Editing a Minibinder Against a Phage Tail Assembly Protein

The target is a phage tail assembly protein from Shinella.

Target sequence: MASKQFKLSVPVTVDGTTYEILHIRALRFGDLESLFGAKNEIEAMKILLARLADVPQAVISSLEIDDVGQLLGGLGDDAQKIADRLPG
Starting design, the first incumbent: EEEEEEEEEIEEIEEMLEELMEMKKEREENGGDEELMIALMMLFMRVLRRMVKLLFKMIENGGSRRLIRRVARLFVKIFDVFADV

In silico complex, binder last:
Amino acid sequence: MASKQFKLSVPVTVDGTTYEILHIRALRFGDLESLFGAKNEIEAMKILLARLADVPQAVISSLEIDDVGQLLGGLGDDAQKIADRLPG
Amino acid sequence: EEEEEEEEEIEEIEEMLEELMEMKKEREENGGDEELMIALMMLFMRVLRRMVKLLFKMIENGGSRRLIRRVARLFVKIFDVFADV
Repeated sequence: MASKQFKLSVPVTVDGTTYEILHIRALRFGDLESLFGAKNEIEAMKILLARLADVPQAVISSLEIDDVGQLLGGLGDDAQKIADRLPG
Repeated sequence: EEEEEEEEEIEEIEEMLEELMEMKKEREENGGDEELMIALMMLFMRVLRRMVKLLFKMIENGGSRRLIRRVARLFVKIFDVFADV
């Protein structure tokens, strides 16, 4: 449905496609299950962000570190919505 | 007894979140050191994964609503780590 636009500080090119803006959909409770199958913390992060942006993990691997941090921080509004819907 | 184990896990998560907030302050003082940013992201994901596992377990098993709400508040709070990046 609604997605946020995130402009990359440095464009990235993966498999001939250049990304300048990522379209990040809202985080849902079910997306969090993707964290459990990952080998480590960094892989878990890549899996989650790639899933929300609908891009290959290689795109996330190519981002500037500060851009990754901003993507993670941008999930806070969605986290609040998830928390509001939990039992009790 | 199950509730006591869950409370202990939440307390550990709270302590880890405090460590995460201290690391955030350290990074801000050092002008955005890349090495500290990577360490911050790793700890963030470690706490988040542990927190989410606990949430799924408690919801699946019909855990205490009080404890679920406590973890939910921590879940929202952890994203503040990167709010000013």

All structures and binding effects described here are computed estimates, not measurements, and would need experiments to confirm them.

1. The first edit was Phe79Ile/Phe82Gly, in the binder's third helix. Phe79 had packed against the target's Leu75, Gly76 and Ala79, and Phe82 against its Gly69 and Leu72. The edited design is expected to be a far weaker binder, so the incumbent stayed. Ile79 kept all three of its predecessor's contacts, while Gly82 only grazed Gly69 and Gly73. The likeliest reason is the loss of side-chain bulk at 82, though the two changes were not tested apart.

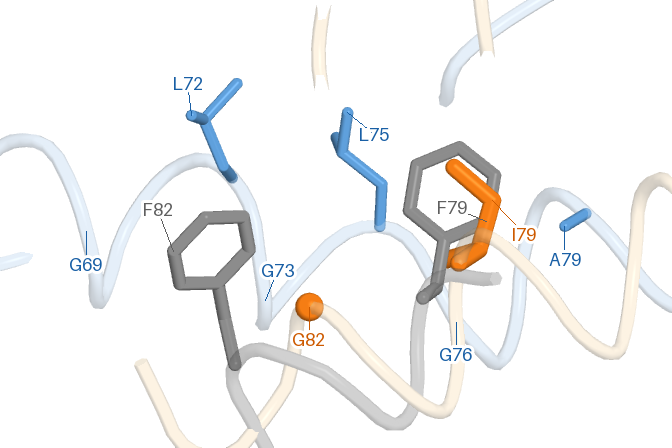
Phe79Ile/Phe82Gly beside the target's Gly69, Leu72, Leu75 and Ala79, with the old side chains in gray, the new ones in orange and the target's residues in blue. These views use one predicted model apiece and draw its polar contacts as dashes; the text goes by what most predictions agree on, which may be fewer bonds.

2. Next came Arg49Ile/Arg65Pro/Phe82Met. In helix 2, the side chain of Arg49 had hydrogen-bonded to the backbone of the target's Leu35 and Ala38 and packed on Leu35 and Ala44. In helix 3, Arg65 had rested on Gly88, and Phe82 on Gly69 and Leu72. Predicted binding was about the same, and the incumbent was kept. Ile49 held only Leu35, and Pro65 and Met82 made only slight contact with the target. The contacts do not explain why so much could be given up at so little predicted cost.

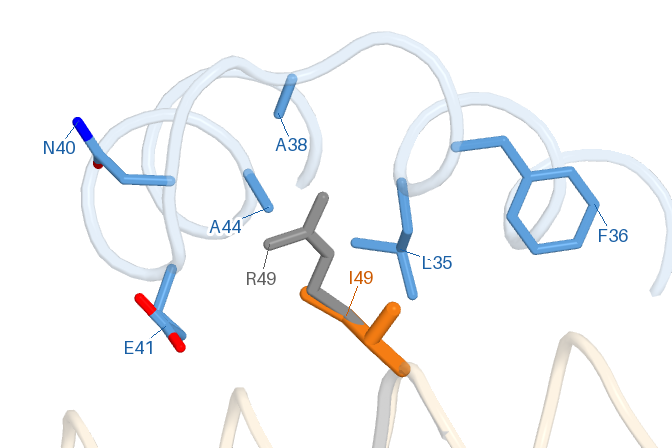
Arg49Ile near the target's Leu35, Ala38, Glu41 and Ala44.

3. Arg46Gln/Phe75Tyr was tried on the same incumbent. Arg46, in helix 2, had formed a salt bridge with the target's Glu41; Phe75, in helix 3, had packed on Leu32, Ala79 and Ile82. This edit is predicted to weaken binding greatly, and it was dropped. Gln46 still touched Glu41 and Tyr75 kept all its neighbors, so the contact lists barely changed. What did go was the charge pairing with Glu41, a plausible cause, although Tyr75 may share the blame.

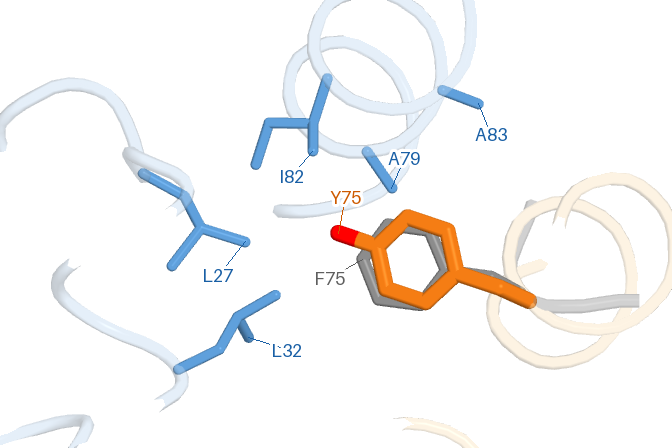
Phe75Tyr among the target's Leu32, Ala79 and Ile82.

4. The fourth edit was Phe44Thr/Val52Gln/Arg69Ser. Phe44 had packed on the target's Leu72 and Val52 on Leu32 and Phe36, both from helix 2, while the side chain of Arg69, in helix 3, had hydrogen-bonded to the backbone of Gly88. The result is predicted to bind far worse, leaving the incumbent in place. Thr44 made no lasting contact, Gln52 kept both neighbors, and Ser69 just brushed Gly88. Losing a large apolar side chain at Leu72 probably mattered, but the edits came as a group.

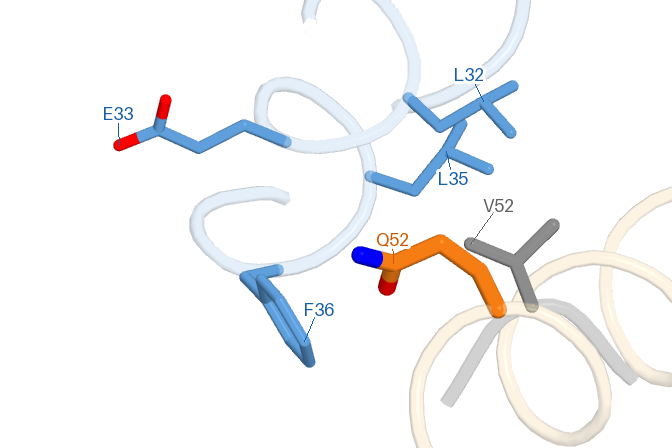
Val52Gln against the target's Leu32 and Phe36.

5. Phe56Tyr/Phe82Leu followed. Phe56, late in helix 2, had packed on the target's Phe29, Leu32, Glu33 and Phe36, and Phe82 on Gly69 and Leu72. Little change in binding is predicted, and the incumbent held. The side chain of Tyr56 gained a hydrogen bond to the backbone of Phe29 but lost Leu32; Leu82 kept Leu72 and lost Gly69. The new hydrogen bond may have offset the lost packing.

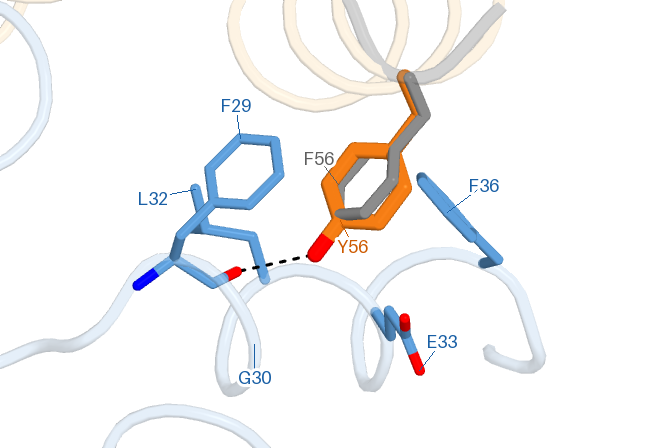
Phe56Tyr beside the target's Phe29, Leu32, Glu33 and Phe36.

6. In Phe44Arg/Met45Phe/Ile68Pro, two neighbors in helix 2 and one residue in helix 3 changed. Phe44 had packed on the target's Leu72, Met45 on Glu41, Ala44 and Met45 of the target, and Ile68 had lightly touched Leu86 and Pro87. The edited design is expected to be a much weaker binder and was set aside. The model could not place it reliably, so no new contacts can be read. One plausible problem is Arg44, which puts a charge where an aromatic ring had met a leucine.

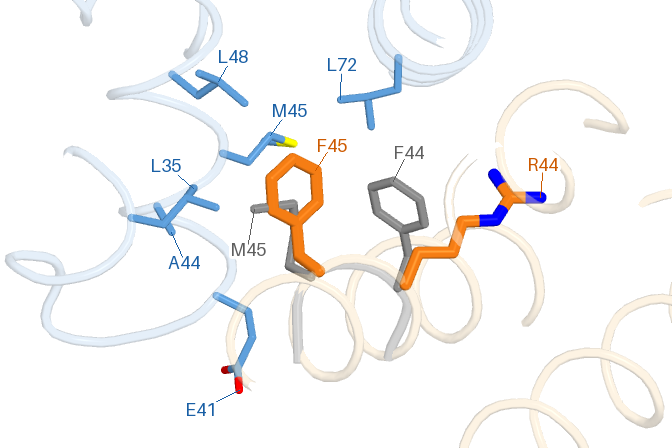
Phe44Arg and Met45Phe near the target's Leu72, Glu41, Ala44 and Met45.

7. Met41Ile/Val52Ser/Phe56Tyr changed three positions along helix 2. Met41 had packed on the target's Ile65 and Val68, Val52 on Leu32 and Phe36, and Phe56 on Phe29, Leu32, Glu33 and Phe36. This edit is predicted to strengthen binding, and the design became the new incumbent, carrying Ile41, Ser52 and Tyr56 forward. Ile41 added Leu72 to its contacts, Ser52 kept both of its own, and Tyr56 again hydrogen-bonded to the backbone of Phe29. The extra apolar contact at Leu72 may have helped, but the gain cannot be assigned to one change.

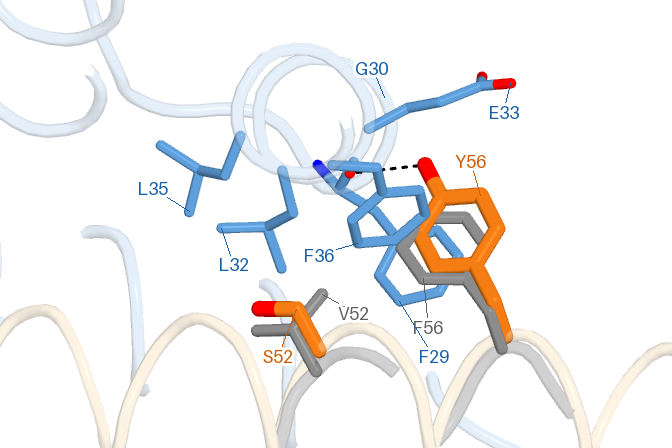
Val52Ser and Phe56Tyr near the target's Phe29, Leu32, Glu33 and Phe36.

8. On this new incumbent, the edit was Arg49Ala/Leu55Pro/Phe79Gln. Arg49 had hydrogen-bonded to the backbone of the target's Leu35 and Ala38, Leu55 had packed on Phe29 and Leu86, and Phe79 on Leu75, Gly76 and Ala79. Binding is predicted to be far weaker, and the incumbent stayed. No trustworthy placement emerged for the edited design. Proline tends to disrupt a helix, which makes Leu55Pro a reasonable suspect, but the other two changes cannot be cleared.

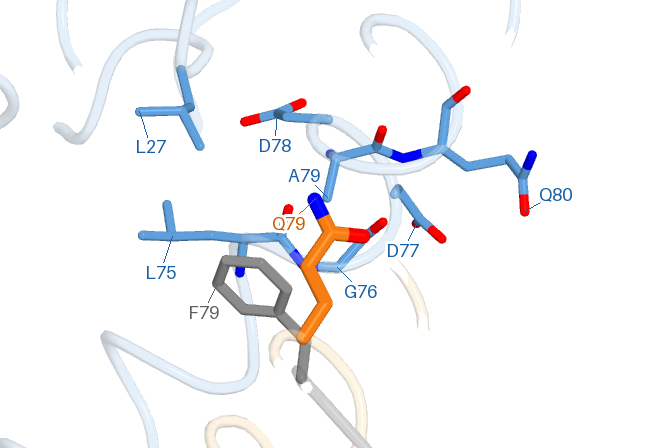
Phe79Gln, laid onto the earlier design's pose, near the target's Leu75, Gly76 and Ala79.

9. Leu48Gln/Ser52Arg came next, both in helix 2. Leu48 had packed on the target's Leu35, and Ser52 on Leu32 and Phe36. The edited design is predicted to bind far worse and was not kept. Gln48 had no steady contact, whereas Arg52 reached Leu35 as well as its earlier neighbors. Elsewhere, the binder's Arg46 lost its salt bridge with Glu41. A polar side chain in place of leucine probably suits Leu35 poorly, though Arg52 may also have contributed.

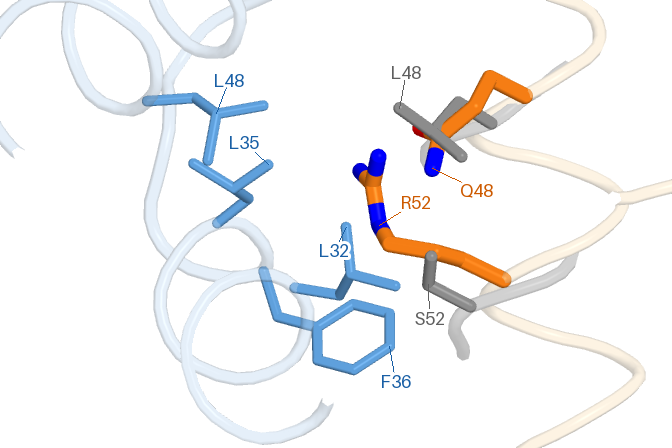
Leu48Gln and Ser52Arg around the target's Leu32, Leu35 and Phe36.

10. Met45Lys/Arg46Lys altered adjacent residues in helix 2. The binder's Met45 had packed on the target's Glu41, Ala44 and Met45, and Arg46 had held its salt bridge with Glu41. A large loss of binding is predicted, so the incumbent remained. The edited interface could not be modelled with confidence. Since Arg46Lys preserves the positive charge, the charge newly placed at 45, near apolar Ala44 and Met45, is the likelier trouble.

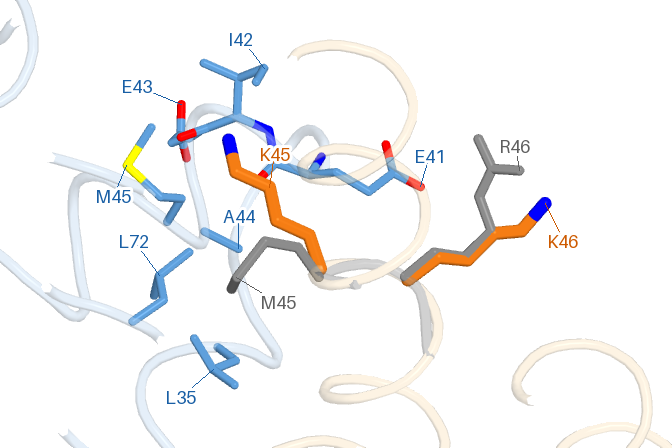
Met45Lys and Arg46Lys, laid onto the earlier design's pose, near the target's Glu41, Ala44 and Met45.

11. Arg49Ile returned, this time as Arg49Ile/Ala72Leu. Arg49 had its backbone hydrogen bonds to Leu35 and Ala38, and Ala72, in helix 3, had packed on the target's Ala83. The edited design is expected to bind about as well as the incumbent, which was retained. Ile49 kept Leu35 and Ala44 without the hydrogen bonds, and Leu72 added the target's Leu86 to Ala83. That added apolar contact may have made up for the lost polar ones.

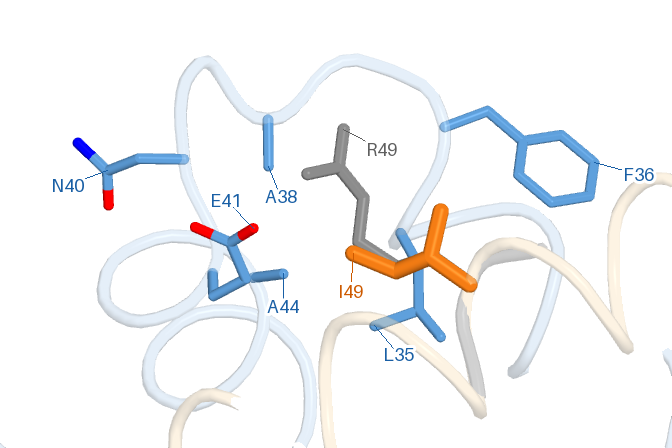
Arg49Ile, in the later design, near the target's Leu35, Ala38 and Ala44.

12. Then came Phe44Asn/Arg65Thr/Ile68Phe. Phe44 had packed on the target's Leu72, Arg65 on Gly88, and Ile68 on Pro87. This edit is predicted to weaken binding greatly, and it was rejected. Asn44 found no lasting contact, while Thr65 and Phe68 kept theirs. A small polar side chain is a poor substitute for phenylalanine beside a leucine, which probably accounts for at least part of the drop.

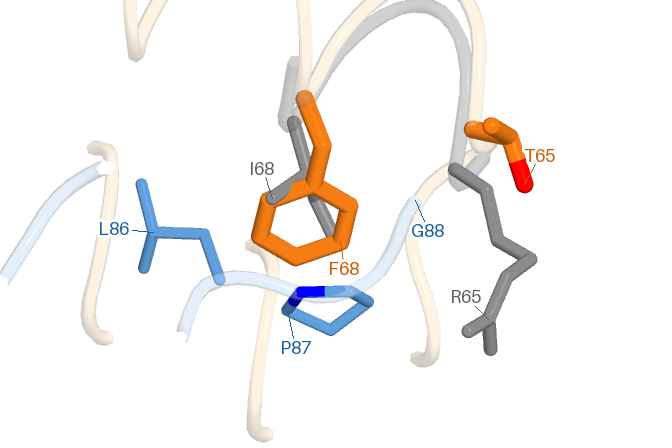
Arg65Thr and Ile68Phe near the target's Pro87 and Gly88.

13. Arg27Ile/Ile59Leu/Phe82Ile touched all three helices. Arg27, in helix 1, had formed a salt bridge with the target's Asp66; Ile59, at the end of helix 2, had packed on Phe29 and Pro87; and Phe82 on Gly69, Leu72 and Gly73. Almost no change in binding is predicted, and the incumbent stood. Ile27 made no steady contact, Leu59 kept both neighbors, and Ile82 touched its three only lightly. In this combination, the salt bridge appears dispensable.

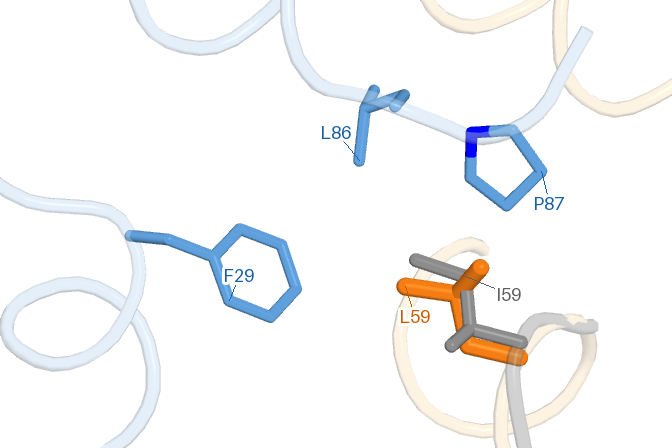
Ile59Leu beside the target's Phe29 and Pro87.

14. Met37Leu/Leu55Tyr changed two more helix 2 residues. Met37 had packed on the target's Ile65 and Gly69, and Leu55 on Phe29 and Leu86. The edited design is expected to be a far weaker binder, and the incumbent was kept. Leu37 held Ile65 but exchanged Gly69 for Asp66, and Tyr55 kept both of its contacts. These small shifts do not explain so large a predicted loss.

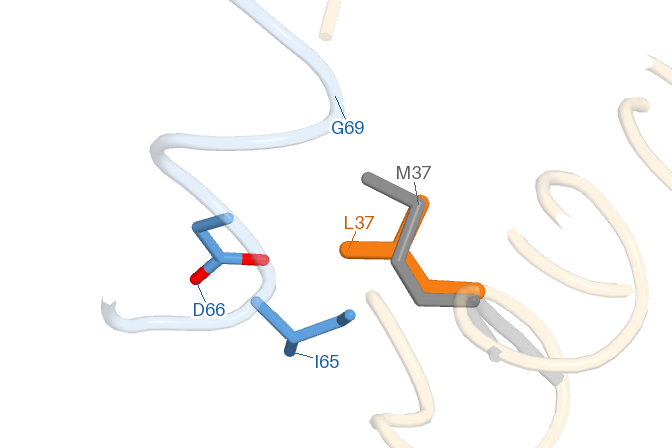
Met37Leu among the target's Ile65, Asp66 and Gly69.

15. The next edit was Ile59Ala/Val76Gln/Phe82Tyr. Ile59 had packed on the target's Phe29 and Pro87, Val76, in helix 3, on Gln80, and Phe82 on Gly69, Leu72 and Gly73. It is predicted to bind far worse and was discarded. Gln76 gained a hydrogen bond to Gln80 and Tyr82 kept its contacts, but Ala59 made none that lasted. Alanine is probably too small to replace isoleucine here, though the other edits may have added to the loss.

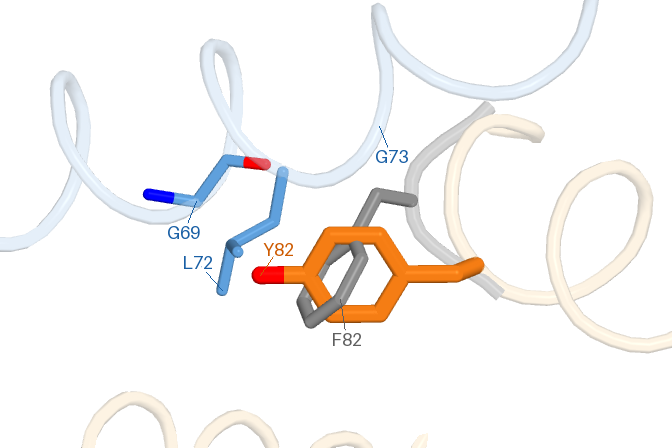
Phe82Tyr near the target's Gly69, Leu72 and Gly73.

16. Arg46Trp/Ser52Tyr/Ile68Leu followed. Arg46 had its salt bridge with the target's Glu41, Ser52 had packed on Leu32 and Phe36, and Ile68 on Pro87. Binding is predicted to be weaker, plainly but less drastically than in the previous step, and the incumbent stayed. Trp46 still touched Glu41, Tyr52 added Phe29 and Glu33, and Leu68 kept Pro87. Tryptophan cannot supply the charge that Glu41 had been paired with, which may outweigh the added contacts.

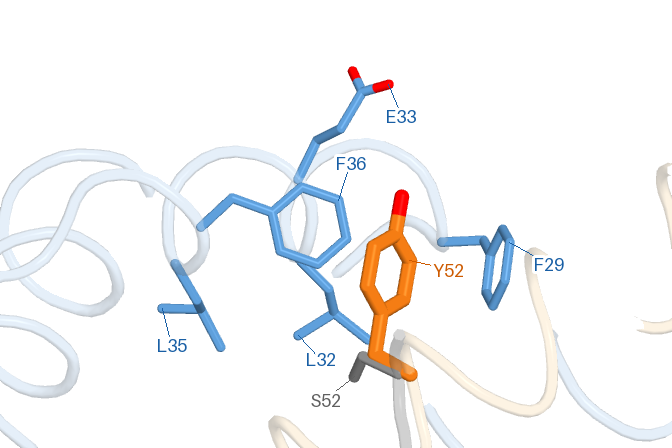
Ser52Tyr against the target's Phe29, Leu32, Glu33 and Phe36.

17. Lys53Leu/Arg69Trp/Phe82His was tried next. Lys53, in helix 2, had packed on the target's Phe36, Arg69 on Gly88, and Phe82 on Gly69, Leu72 and Gly73. A much weaker binder is predicted, and the edit went no further. Leu53 and Trp69 kept their contacts, while His82 retained only Gly73. Histidine is more polar than phenylalanine and may suit the surface around Leu72 less well, but the three changes were not separated.

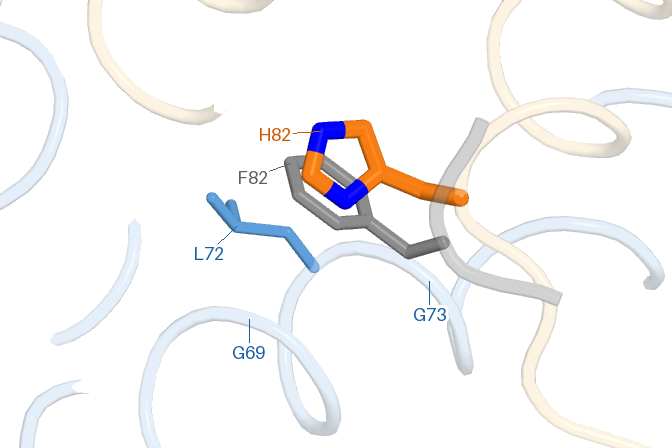
Phe82His near the target's Gly69, Leu72 and Gly73.

18. Glu34Lys/Phe82Met paired the start of helix 2 with the end of helix 3. Glu34 had packed on the target's Ile65, and Phe82 on Gly69, Leu72 and Gly73. This edit is predicted to bind better, and it became the incumbent, adding Lys34 and Met82 to Ile41, Ser52 and Tyr56. Lys34 still touched Ile65, and Met82 only skimmed Gly69 and Gly73, while the binder's unedited Met45 gained Leu35 and Leu72. Replacing a negative charge with a positive one near acidic Asp66, the residue after Ile65, may have helped, but neither edit was tested alone.

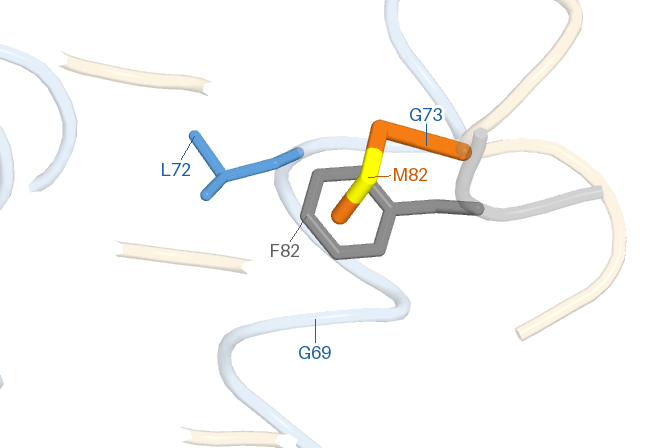
Phe82Met near the target's Gly69, Leu72 and Gly73.

19. Met45Phe/Ile59Leu/Phe75Met was made on that design. The binder's Met45 had packed on the target's Leu35, Glu41, Ala44, Met45 and Leu72, Ile59 on Phe29 and Pro87, and Phe75 on Leu32, Ala79 and Ile82. Predicted binding hardly moved, so the edit was not carried forward. Phe45 kept all five contacts and added Leu48, Leu59 kept both of its own, and Met75 held Ile82, gained Ala83 and lost the other two. Each change swapped one sizeable apolar side chain for another, which may be why so little changed.

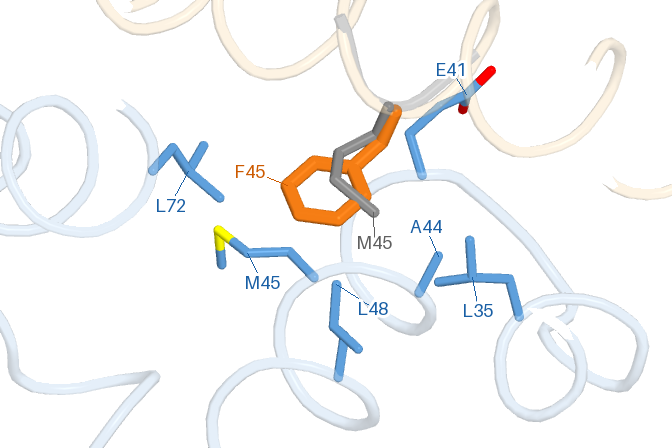
Met45Phe among the target's Leu35, Glu41, Ala44, Met45, Leu48 and Leu72.

The best design was therefore the incumbent from step 18, which is predicted to bind far more strongly than the starting design. It differs by Glu34Lys, Met41Ile, Val52Ser, Phe56Tyr and Phe82Met.

Final design: EEEEEEEEEIEEIEEMLEELMEMKKEREENGGDKELMIALIMLFMRVLRRMSKLLYKMIENGGSRRLIRRVARLFVKIFDVMADV

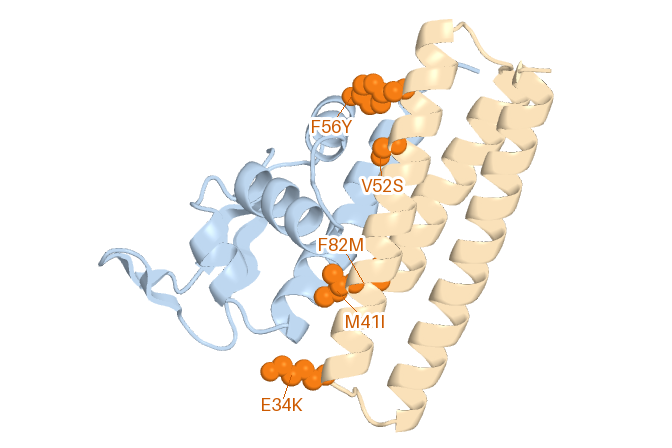
The whole final complex, with the target in pale blue, the binder in pale orange and the side chains that differ from the start shown as orange spheres.

What this target wants from a binder

The predictions favor an apolar face on helices 2 and 3, edged by a few well-placed polar groups. Position 44 seems to need a large apolar side chain against the target's Leu72: threonine, arginine and asparagine each appeared in a much weaker design. Leucine at 48 and a sizeable apolar residue at 59 look similarly useful, with leucine able to replace isoleucine at 59 but alanine doubtful. Position 45 tolerated phenylalanine in one setting, while lysine there came with a large loss.

Arginine at 46 is best kept for its salt bridge with Glu41, since every design that replaced it was predicted to be weaker. The arginines at 27 and 49 look more replaceable, at least by isoleucine. Position 52 favors a small side chain such as serine over glutamine, arginine or tyrosine, and tyrosine is welcome at 56. At 82, methionine, leucine and isoleucine were all tolerated, whereas glycine, tyrosine and histidine appeared only in much weaker designs.

Proline at 55 or 68 is best avoided, as are polar replacements for the apolar residues facing Leu35 and Leu72. Most edits were tested in groups, so these preferences are guides to the next experiment, not settled rules.